Researcher: The design is a 92-residue minibinder against a bacterial SET domain-containing protein-lysine N-methyltransferase.

Target sequence: MENGYELRKTATKGEGIFATKPFKAGETVLVGMIEKVLEKNDSHATQIGEDTYVRYAGLIIKTNHSCSPNCGVKENKAGVHALVAMKDISIDEEITFDYAMRNYTIAFFPDDNCTCGSEQCRGKISGWKDLPEEKKQEYKGKGFVVPYLLELDNKLGF

Starting binder: QSSSSSRKEALKLAVVISKEMLQAQEEIYELVSTKKKSKNYKELKKLQRRFNKYYEEFQEGFINAESLEELKDLIELQKEAQKLLEEIKKIQ

Predicted complex (target, then binder):
């Protein structure tokens, strides 16, 4: 009936998006439908370019971060994002992506800790700029990083 | 067309057609959900399922668009979805 995912609420984890059908690696899981273009970054904004921010409608904005995600980020001609399965996803598995795949920097306040639970958790949620080189190479090799992040690295000498 | 200018034009179109599809989806949901007791509820649900199929086709084409022309092709799907909304509005 639905798109194969749903929002679930837990007392201990907050909210997350969970699969209600299996997804194969390579399959599109969520599509960013643009609600509006924003002048500035805010807590509900998604960056799609160096100076371009949008608000997506729907559940894609509720997707949580993981340091060992099951989805990657891809874009279309307009810079619109989709989450694409990086590996097979089972029913009831939480759909996650690495926020570094679409954010160059992420500002965190002192109490920000990554609670994704992965064995290779980096301890905090950070953007592409601060992502370890090994991880950058992995995401680049798999094609699950939006191009403007690579352009920003080049522009800033990284 | 230059890649930078073409991307900005693509974004403008993407915003328009995306908002129209979202608005149609929201309106259809509201109309159908408030008419669960209607004698025509079965027909309303049938039209809603047809809209949902167009919406899925739109999303697939939307994310896979690699040119402004491919985005422009989605205008036809958006128009067909709008026709379904207008049909639903006519049902009591």
């Amino acid at each position: 009936m639905e798109n194969g995912y749903e929002l679930r609420k837990t007392a201990t984890k907050g909210e997350g998006i969970f699969a209600t059908k299996p997804f194969k690696a390579g399959e599109t899981v969520l599509v960013g439908m643009i609600e509006k273009v924003l002048e500035k970054n805010d807590s509900h904004a998604t960056q799609i370019g160096e100076d371009t921010y949008v608000r997506y409608a729907g559940l894609i904005i509720k997707t949580n971060h993981s340091c060992s995600p099951n989805c990657g980020v891809k874009e279309n001609k307009a810079g619109v994002h989709a989450l694409v399965a990086m590996k097979d996803i089972s029913i009831d598995e939480e759909i996650t992506f690495d926020y570094a795949m679409r954010n160059y920097t992420i500002a965190f306040f002192p109490d920000d800790n990554c609670t994704c639970g992965s064995e290779q958790c980096r301890g905090k949620i950070s953007g592409w700029k601060d992502l370890p080189e090994e991880k950058k190479q992995e995401y680049k090799g798999k094609g699950f990083v939006v191009p403007y992040l690579l352009e920003l690295d080049n522009k800033l000498g990284f | 067309q230059s890649s930078s200018s073409s991307r900005k034009e693509a974004l403008k179109l993407a915003v328009v057609i995306s908002k129209e599809m979202l608005q149609a989806q929201e309106e259809i949901y509201e109309l159908v959900s408030t008419k669960k007791k209607s004698k025509n509820y079965k027909e309303l649900k049938k039209l809603q399922r047809r809209f949902n199929k167009y919406y899925e086709e739109f999303q697939e084409g939307f994310i896979n668009a690699e040119s402004l022309e491919e985005l422009k092709d989605l205008i036809e799907l958006q128009k067909e979805a709008q026709k379904l909304l207008e049909e639903i509005k006519k049902i009591q």

How does it sit on the target?

Modeller: All structures and outcomes here are computed rather than measured, with each mutation's effect inferred from a predicted interface. On binder helix 1, R7 forms a salt bridge with target E75, L11 rests against target I48, and S18 hydrogen-bonds to the backbone of target I34. On binder helix 2, Y55, F58 and F62 gather around target M33, while Q59 and I63 meet target V31.

Researcher: What do the binder mutations L11M and Y55V do together?

Modeller: L11 starts against target I48, and Y55 against target M33. Predicted binding is essentially unchanged, so the starting design remains the running best. M11 shifts to target V37, T52 and A78, while the short V55 has no steady partner. A gain and a loss may cancel, or both may matter little.

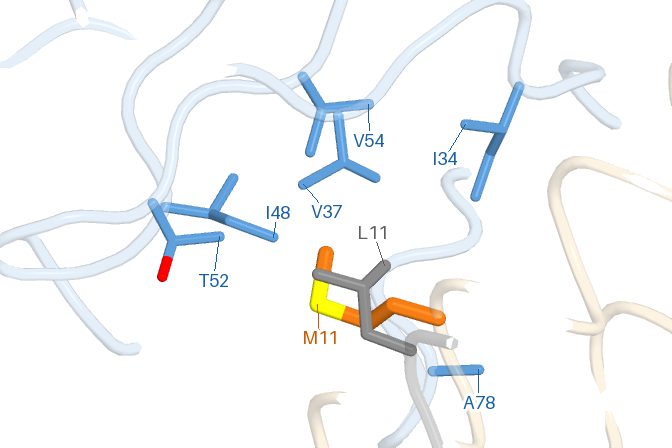
L11M is shown with the old side chain gray, the new one orange, and target residues including V37, I48 and T52 blue. Dashes in these pictures mark polar contacts in a single prediction; the discussion ignores those that don't recur across predictions.

Researcher: What about Q25M with N52D?

Modeller: Neither Q25 on helix 1 nor N52 on helix 2 has a stable target contact. The pair is computed to be favorable and becomes the running best. Both new side chains settle against target M1, as do binder Y29 and Y55. This cluster around the methionine probably extends the interface, though neither mutation can be credited alone.

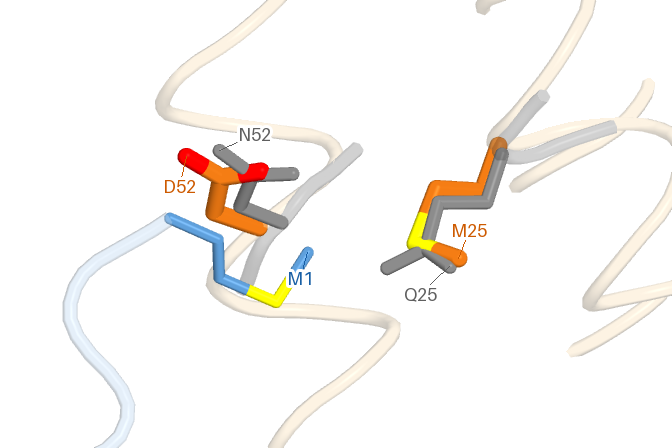
Q25M and N52D are shown with target M1.

Researcher: How does S67D with L71Y fare?

Modeller: S67, in a loop, only grazes target K77, and L71 on helix 3 brushes target N76 and A78. The mutant ranks far lower and is dropped. Y71 hydrogen-bonds to target N76 and leans on A78, while D67 has no steady partner. Binder A65 loses its backbone hydrogen bond with target K77, and binder A10 leaves target K77 and A78. The new contacts may come at the expense of the existing fit around that target loop.

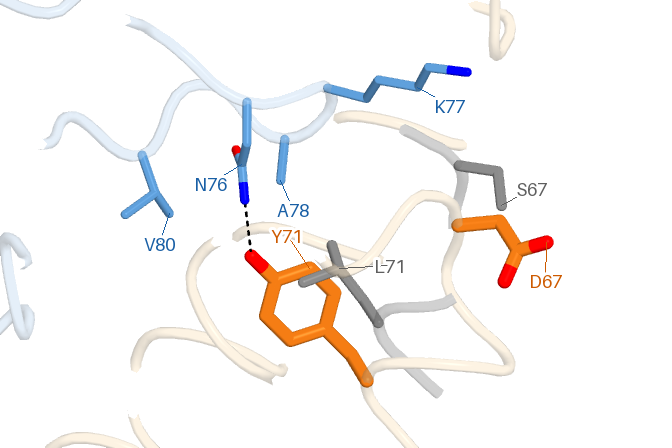
S67D and L71Y are shown with target N76, K77, A78 and V80.

Researcher: And L11F alone?

Modeller: The leucine touches target I48. Its replacement is expected to enhance affinity, and F11 joins the running best. The ring reaches target I34, V37, I48, T52 and V54, a largely hydrophobic patch on the strands. A broad, rigid side chain seems to fill this space better than leucine or flexible methionine.

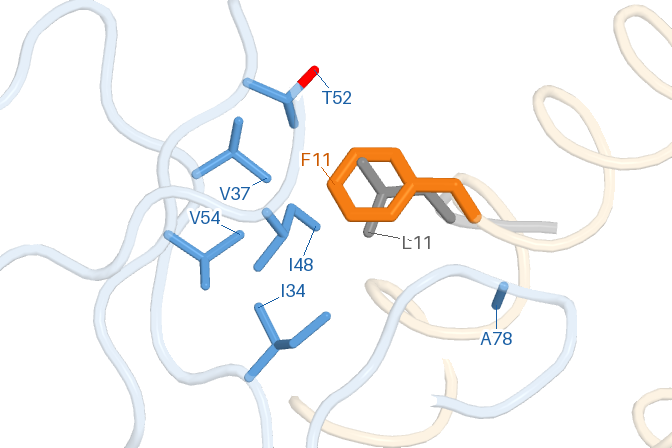
L11F is shown among target I34, V37, I48, T52 and V54.

Researcher: What happens with F11L and D52N?

Modeller: F11 occupies that patch, and D52 lies against target M1. Predicted binding is sharply reduced, so both stay as they are. L11 reaches only target A78. N52 scarcely meets target M1, which also loses binder M25 and Y29. Two parts of the interface appear to loosen together, and their shares of the loss cannot be separated.

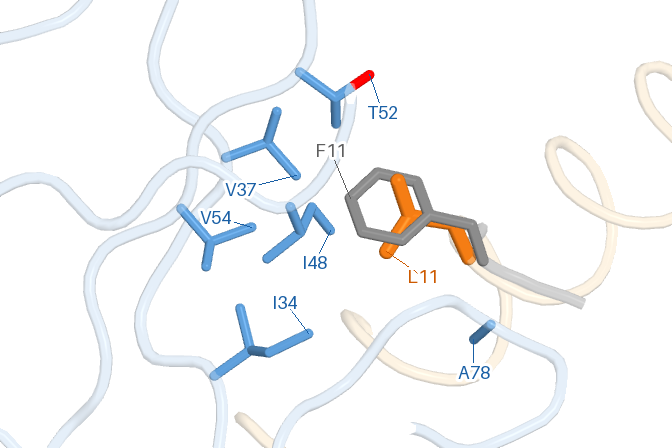
F11L is shown with target I34, V37, I48 and A78.

Researcher: What of L22F with L71K?

Modeller: L22 on helix 1 nestles against target M33, E35 and A57, while L71 skims target N76 and A78. The pair is predicted to be very harmful and is discarded. The binder cannot be placed reliably, so there are no contacts to explain the result. Crowding by the larger ring is only a guess.

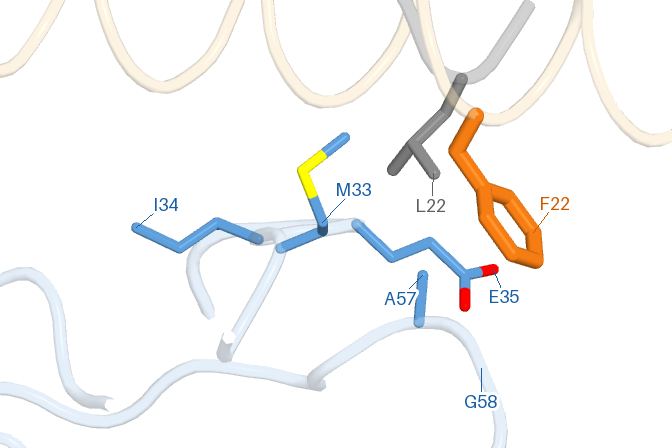
L22F is shown with target M33, E35 and A57.

Researcher: What does S18M do by itself?

Modeller: S18 sits against target I34 and hydrogen-bonds to its backbone. This mutation is computed to be unfavorable, and serine stays. M18 touches target M33, I34 and V80 but has no hydroxyl for that bond, and binder F62 loses target M33. A small polar residue probably suits this spot because it satisfies the backbone without displacing its neighbors.

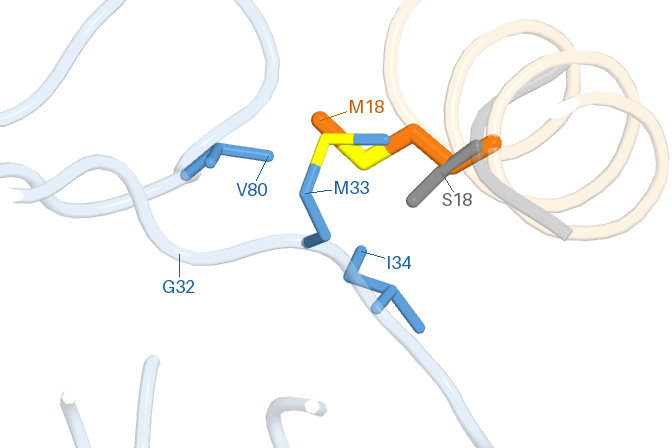
S18M is shown with target G32, M33, I34 and V80.

Researcher: How about K19I and Q59G?

Modeller: K19 on helix 1 lies along target E35, and Q59 along target V31. The mutant ranks lower and is set aside. I19 still touches target E35, but G59 hardly reaches target V31, and binder F11 loses target I34. Removing a positive charge beside a glutamate could contribute, as could placing glycine in a helix.

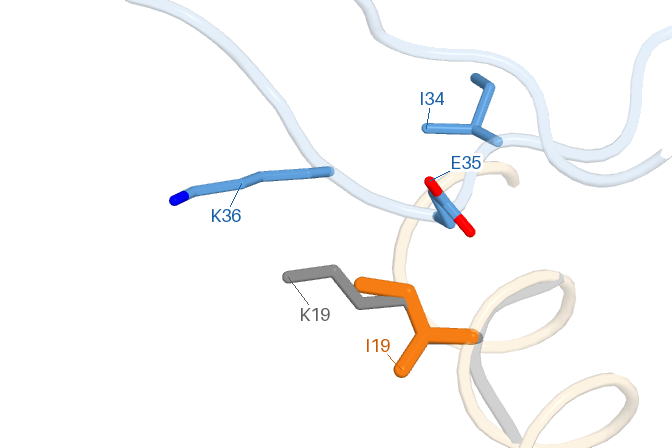
K19I is shown with target I34, E35 and K36.

Researcher: And R7Q?

Modeller: R7 makes the salt bridge to target E75. The swap is predicted to be harmless but brings no gain, so the running best keeps arginine. Q7 only brushes target K77, A78 and G79. The salt bridge apparently contributes little, as is common when water competes for the charges.

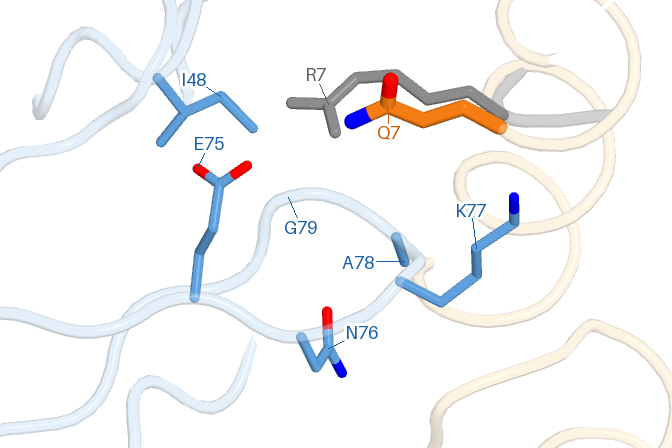
R7Q is shown with target E75, K77, A78 and G79.

Researcher: What comes of Y29L with I63L?

Modeller: Y29 on helix 1 touches target M1 and hydrogen-bonds to its backbone, while I63 contacts target V31, H81 and A82. The pair is expected to reduce affinity greatly and is not kept. L29 has no steady contact. L63 meets target T28 and A82, with a backbone hydrogen bond to target N76, and binder R7, A10 and F11 all lose contacts. Losing the tyrosine, reshaping position 63, or both may be responsible.

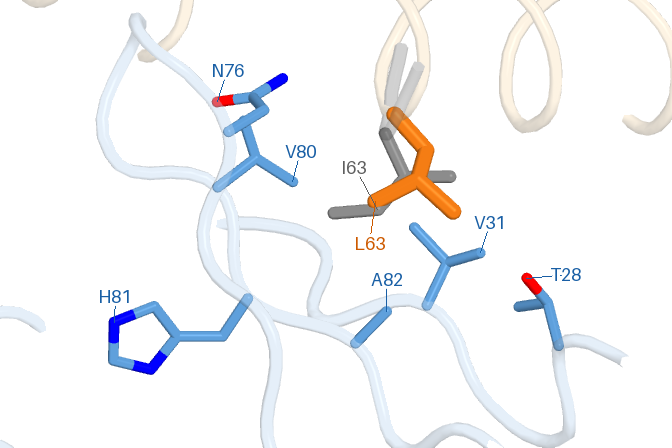
I63L is shown with target T28, V31, N76, H81 and A82.

Researcher: What about M25L with I63F?

Modeller: M25 rests on target M1, and I63 on target V31, H81 and A82. Predicted binding is improved, and both mutations enter the running best. F63 keeps the isoleucine's partners and adds target K74, E75, N76, V80 and V84, with a backbone hydrogen bond to N76. L25 only grazes target M1. The ring's wider coverage is the likelier cause, but no mutant isolates it.

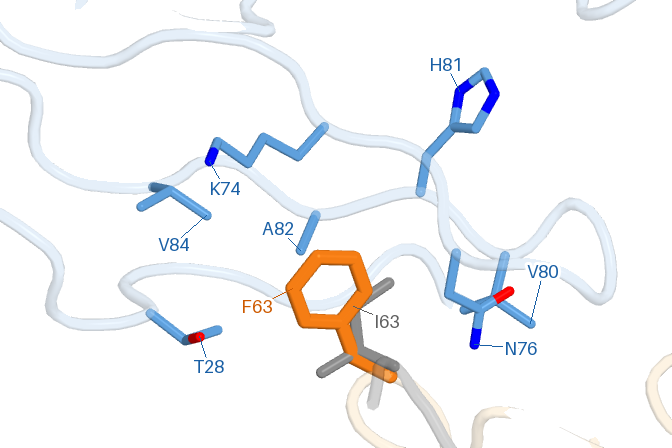
I63F is shown with target K74, N76, V80, H81, A82 and V84.

Researcher: How do S18M and A81S do together?

Modeller: S18 holds the backbone of target I34, while binder A81 on helix 3 has no lasting target contact. This mutant is computed to be strongly unfavorable, leaving the running best as it is. Its placement is too uncertain for contacts to be read. S18M probably contributes, given its effect alone, and serine favors a helix less than alanine does.

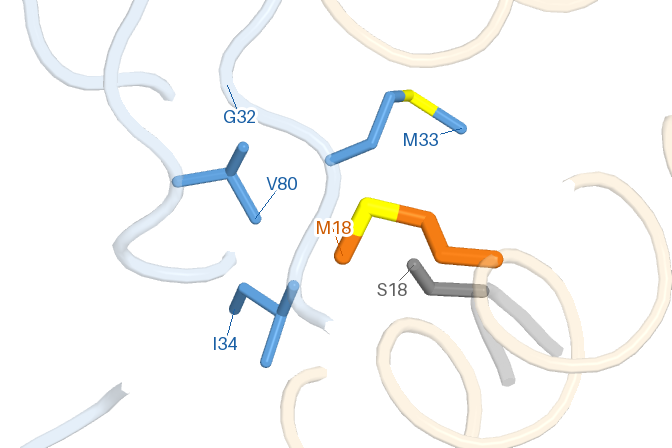
S18M is shown near target M33, I34 and V80.

Researcher: And S18M with E70D?

Modeller: S18 has its bond to target I34, and E70 on helix 3 has no steady target partner. The mutant ranks much lower and is dropped. M18 meets target M33, I34 and V80, while D70 stays uninvolved. Binder Q59 gains a hydrogen bond to target N3, but binder F11, L22 and Y55 lose contacts. The methionine may disturb the surrounding fit; the contacts reveal no role for D70.

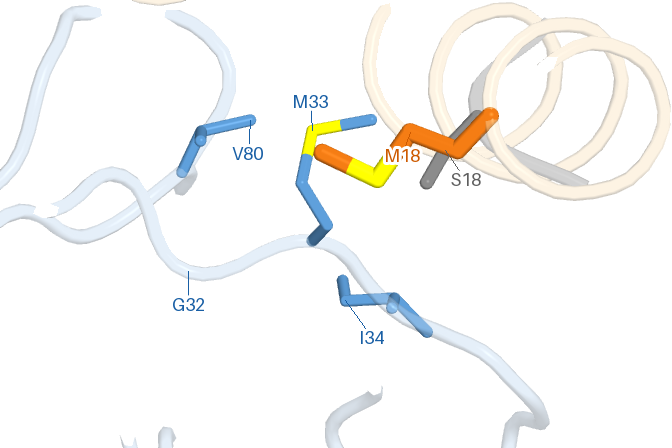
S18M is drawn with target G32, M33, I34 and V80.

Researcher: What about A10M with S18M?

Modeller: A10 on helix 1 touches target A78, and S18 engages target I34. The combination is predicted to be highly harmful, so neither is retained. M10 reaches target K77 and A78, and M18 again meets target M33, I34 and V80. Binder F62 loses target M33 and binder F63 loses target V80, suggesting that M18 competes with those rings for the same surface.

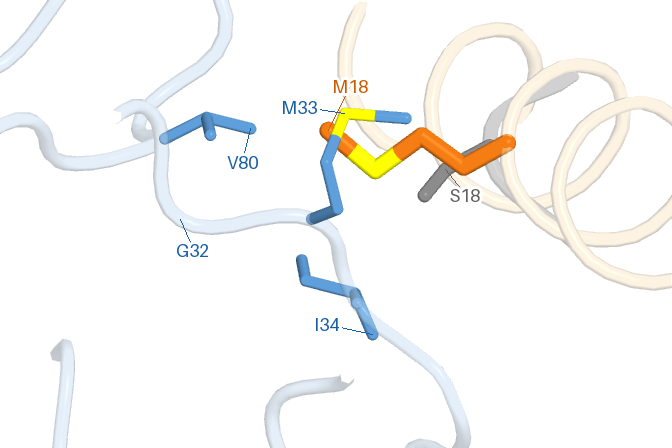
S18M appears with target M33, I34 and V80.

Researcher: What do V15Y and Q59I give?

Modeller: V15 on helix 1 contacts target I34 and V37, and Q59 contacts target V31 and M33. Predicted binding is reduced, and the running best stands. Both replacements keep those partners, and Y15 adds target K36, so the contacts do not explain the decline.

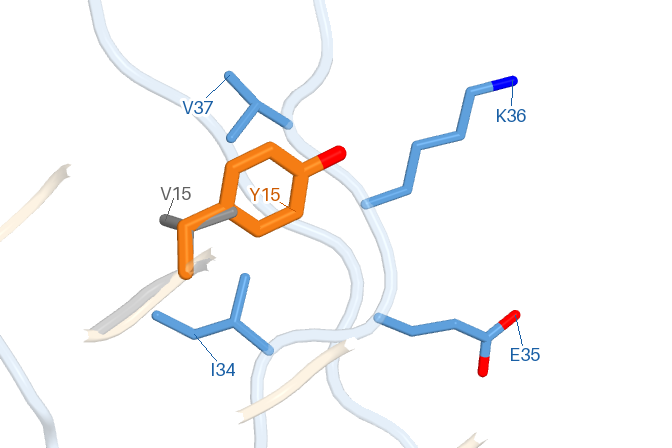
V15Y is shown with target I34, E35, K36 and V37.

Researcher: And K45R?

Modeller: K45 on helix 2 makes no stable contact with the target. The mutant ranks about the same and is not carried forward. R45 is likewise out of reach, and keeping the charge away from the interface presumably changes little.

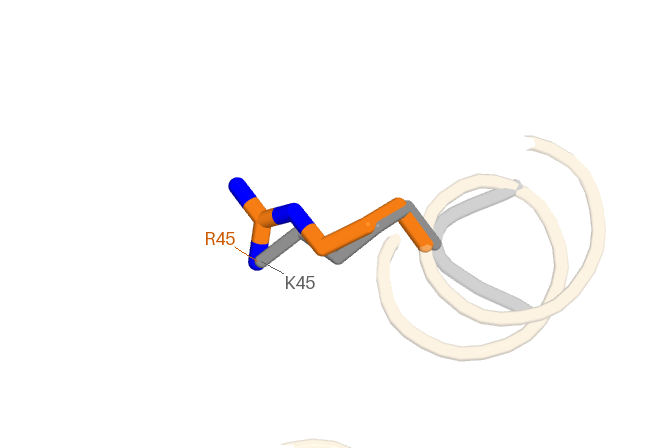
K45R is shown with no target residue close enough to draw.

Researcher: How does S18M with E56L fare?

Modeller: S18 bonds to target I34, while E56 on helix 2 has no steady target partner. The pair is expected to reduce affinity and is left out. L56 reaches target M1 and N3, and M18 meets target M33, I34 and V80. Binder F62 loses target M33, and binder A65 loses its backbone hydrogen bond to target N76. Whatever the leucine adds seems insufficient to offset replacing the serine.

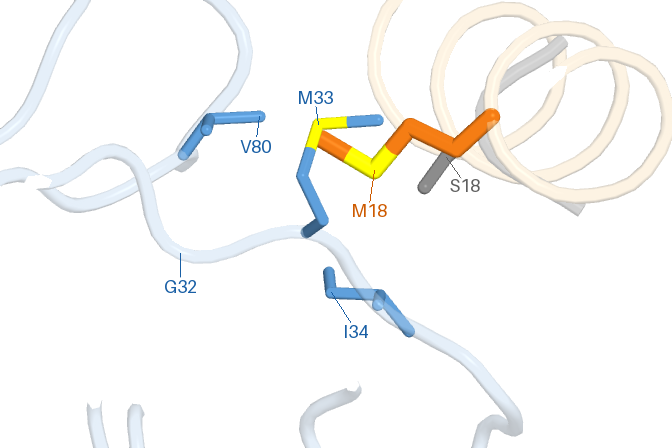
S18M is shown beside target G32, M33, I34 and V80.

Researcher: Which design is best overall?

Modeller: The one carrying L11F, Q25L, N52D and I63F relative to the start. It ranks far higher than the starting design, and its interface is predicted with confidence.

Final binder: QSSSSSRKEAFKLAVVISKEMLQALEEIYELVSTKKKSKNYKELKKLQRRFDKYYEEFQEGFFNAESLEELKDLIELQKEAQKLLEEIKKIQ

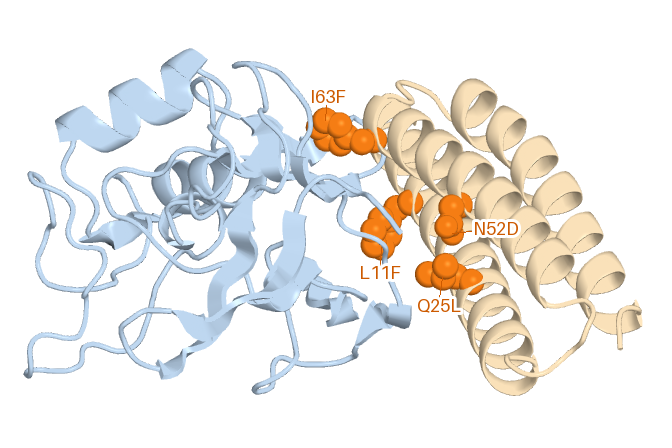
The final complex is shown with the target pale blue, the binder pale orange, and side chains that differ from the start as orange spheres.

Researcher: What does this target want from a binder?

Modeller: The predictions favor phenylalanine at binder position 11, over target I34, V37, I48 and T52, and at position 63, between target V31 and the stretch from K74 to V84. The case for F11 is cleaner, because it helps as a lone mutation. They also favor a small hydrogen-bonding serine at 18 for the backbone of target I34. Binder L22, Y55, F58 and F62 supply hydrophobic cover for target M33, with binder Q59 alongside, and binder Y29 and D52 engage target M1, though none of these is tested alone.

Binder R7 tolerates glutamine, and K45 tolerates arginine. The clearest thing to avoid is methionine at 18, which ranks lower alone and in every pairing. Paired mutants also suggest caution about enlarging binder V15 or L22, replacing Y29 or Q59, or altering S67 and L71 beside the target's N76 to A78 segment. Added contacts do not by themselves improve predicted binding, so a larger side chain should be judged by what it displaces as well as what it reaches.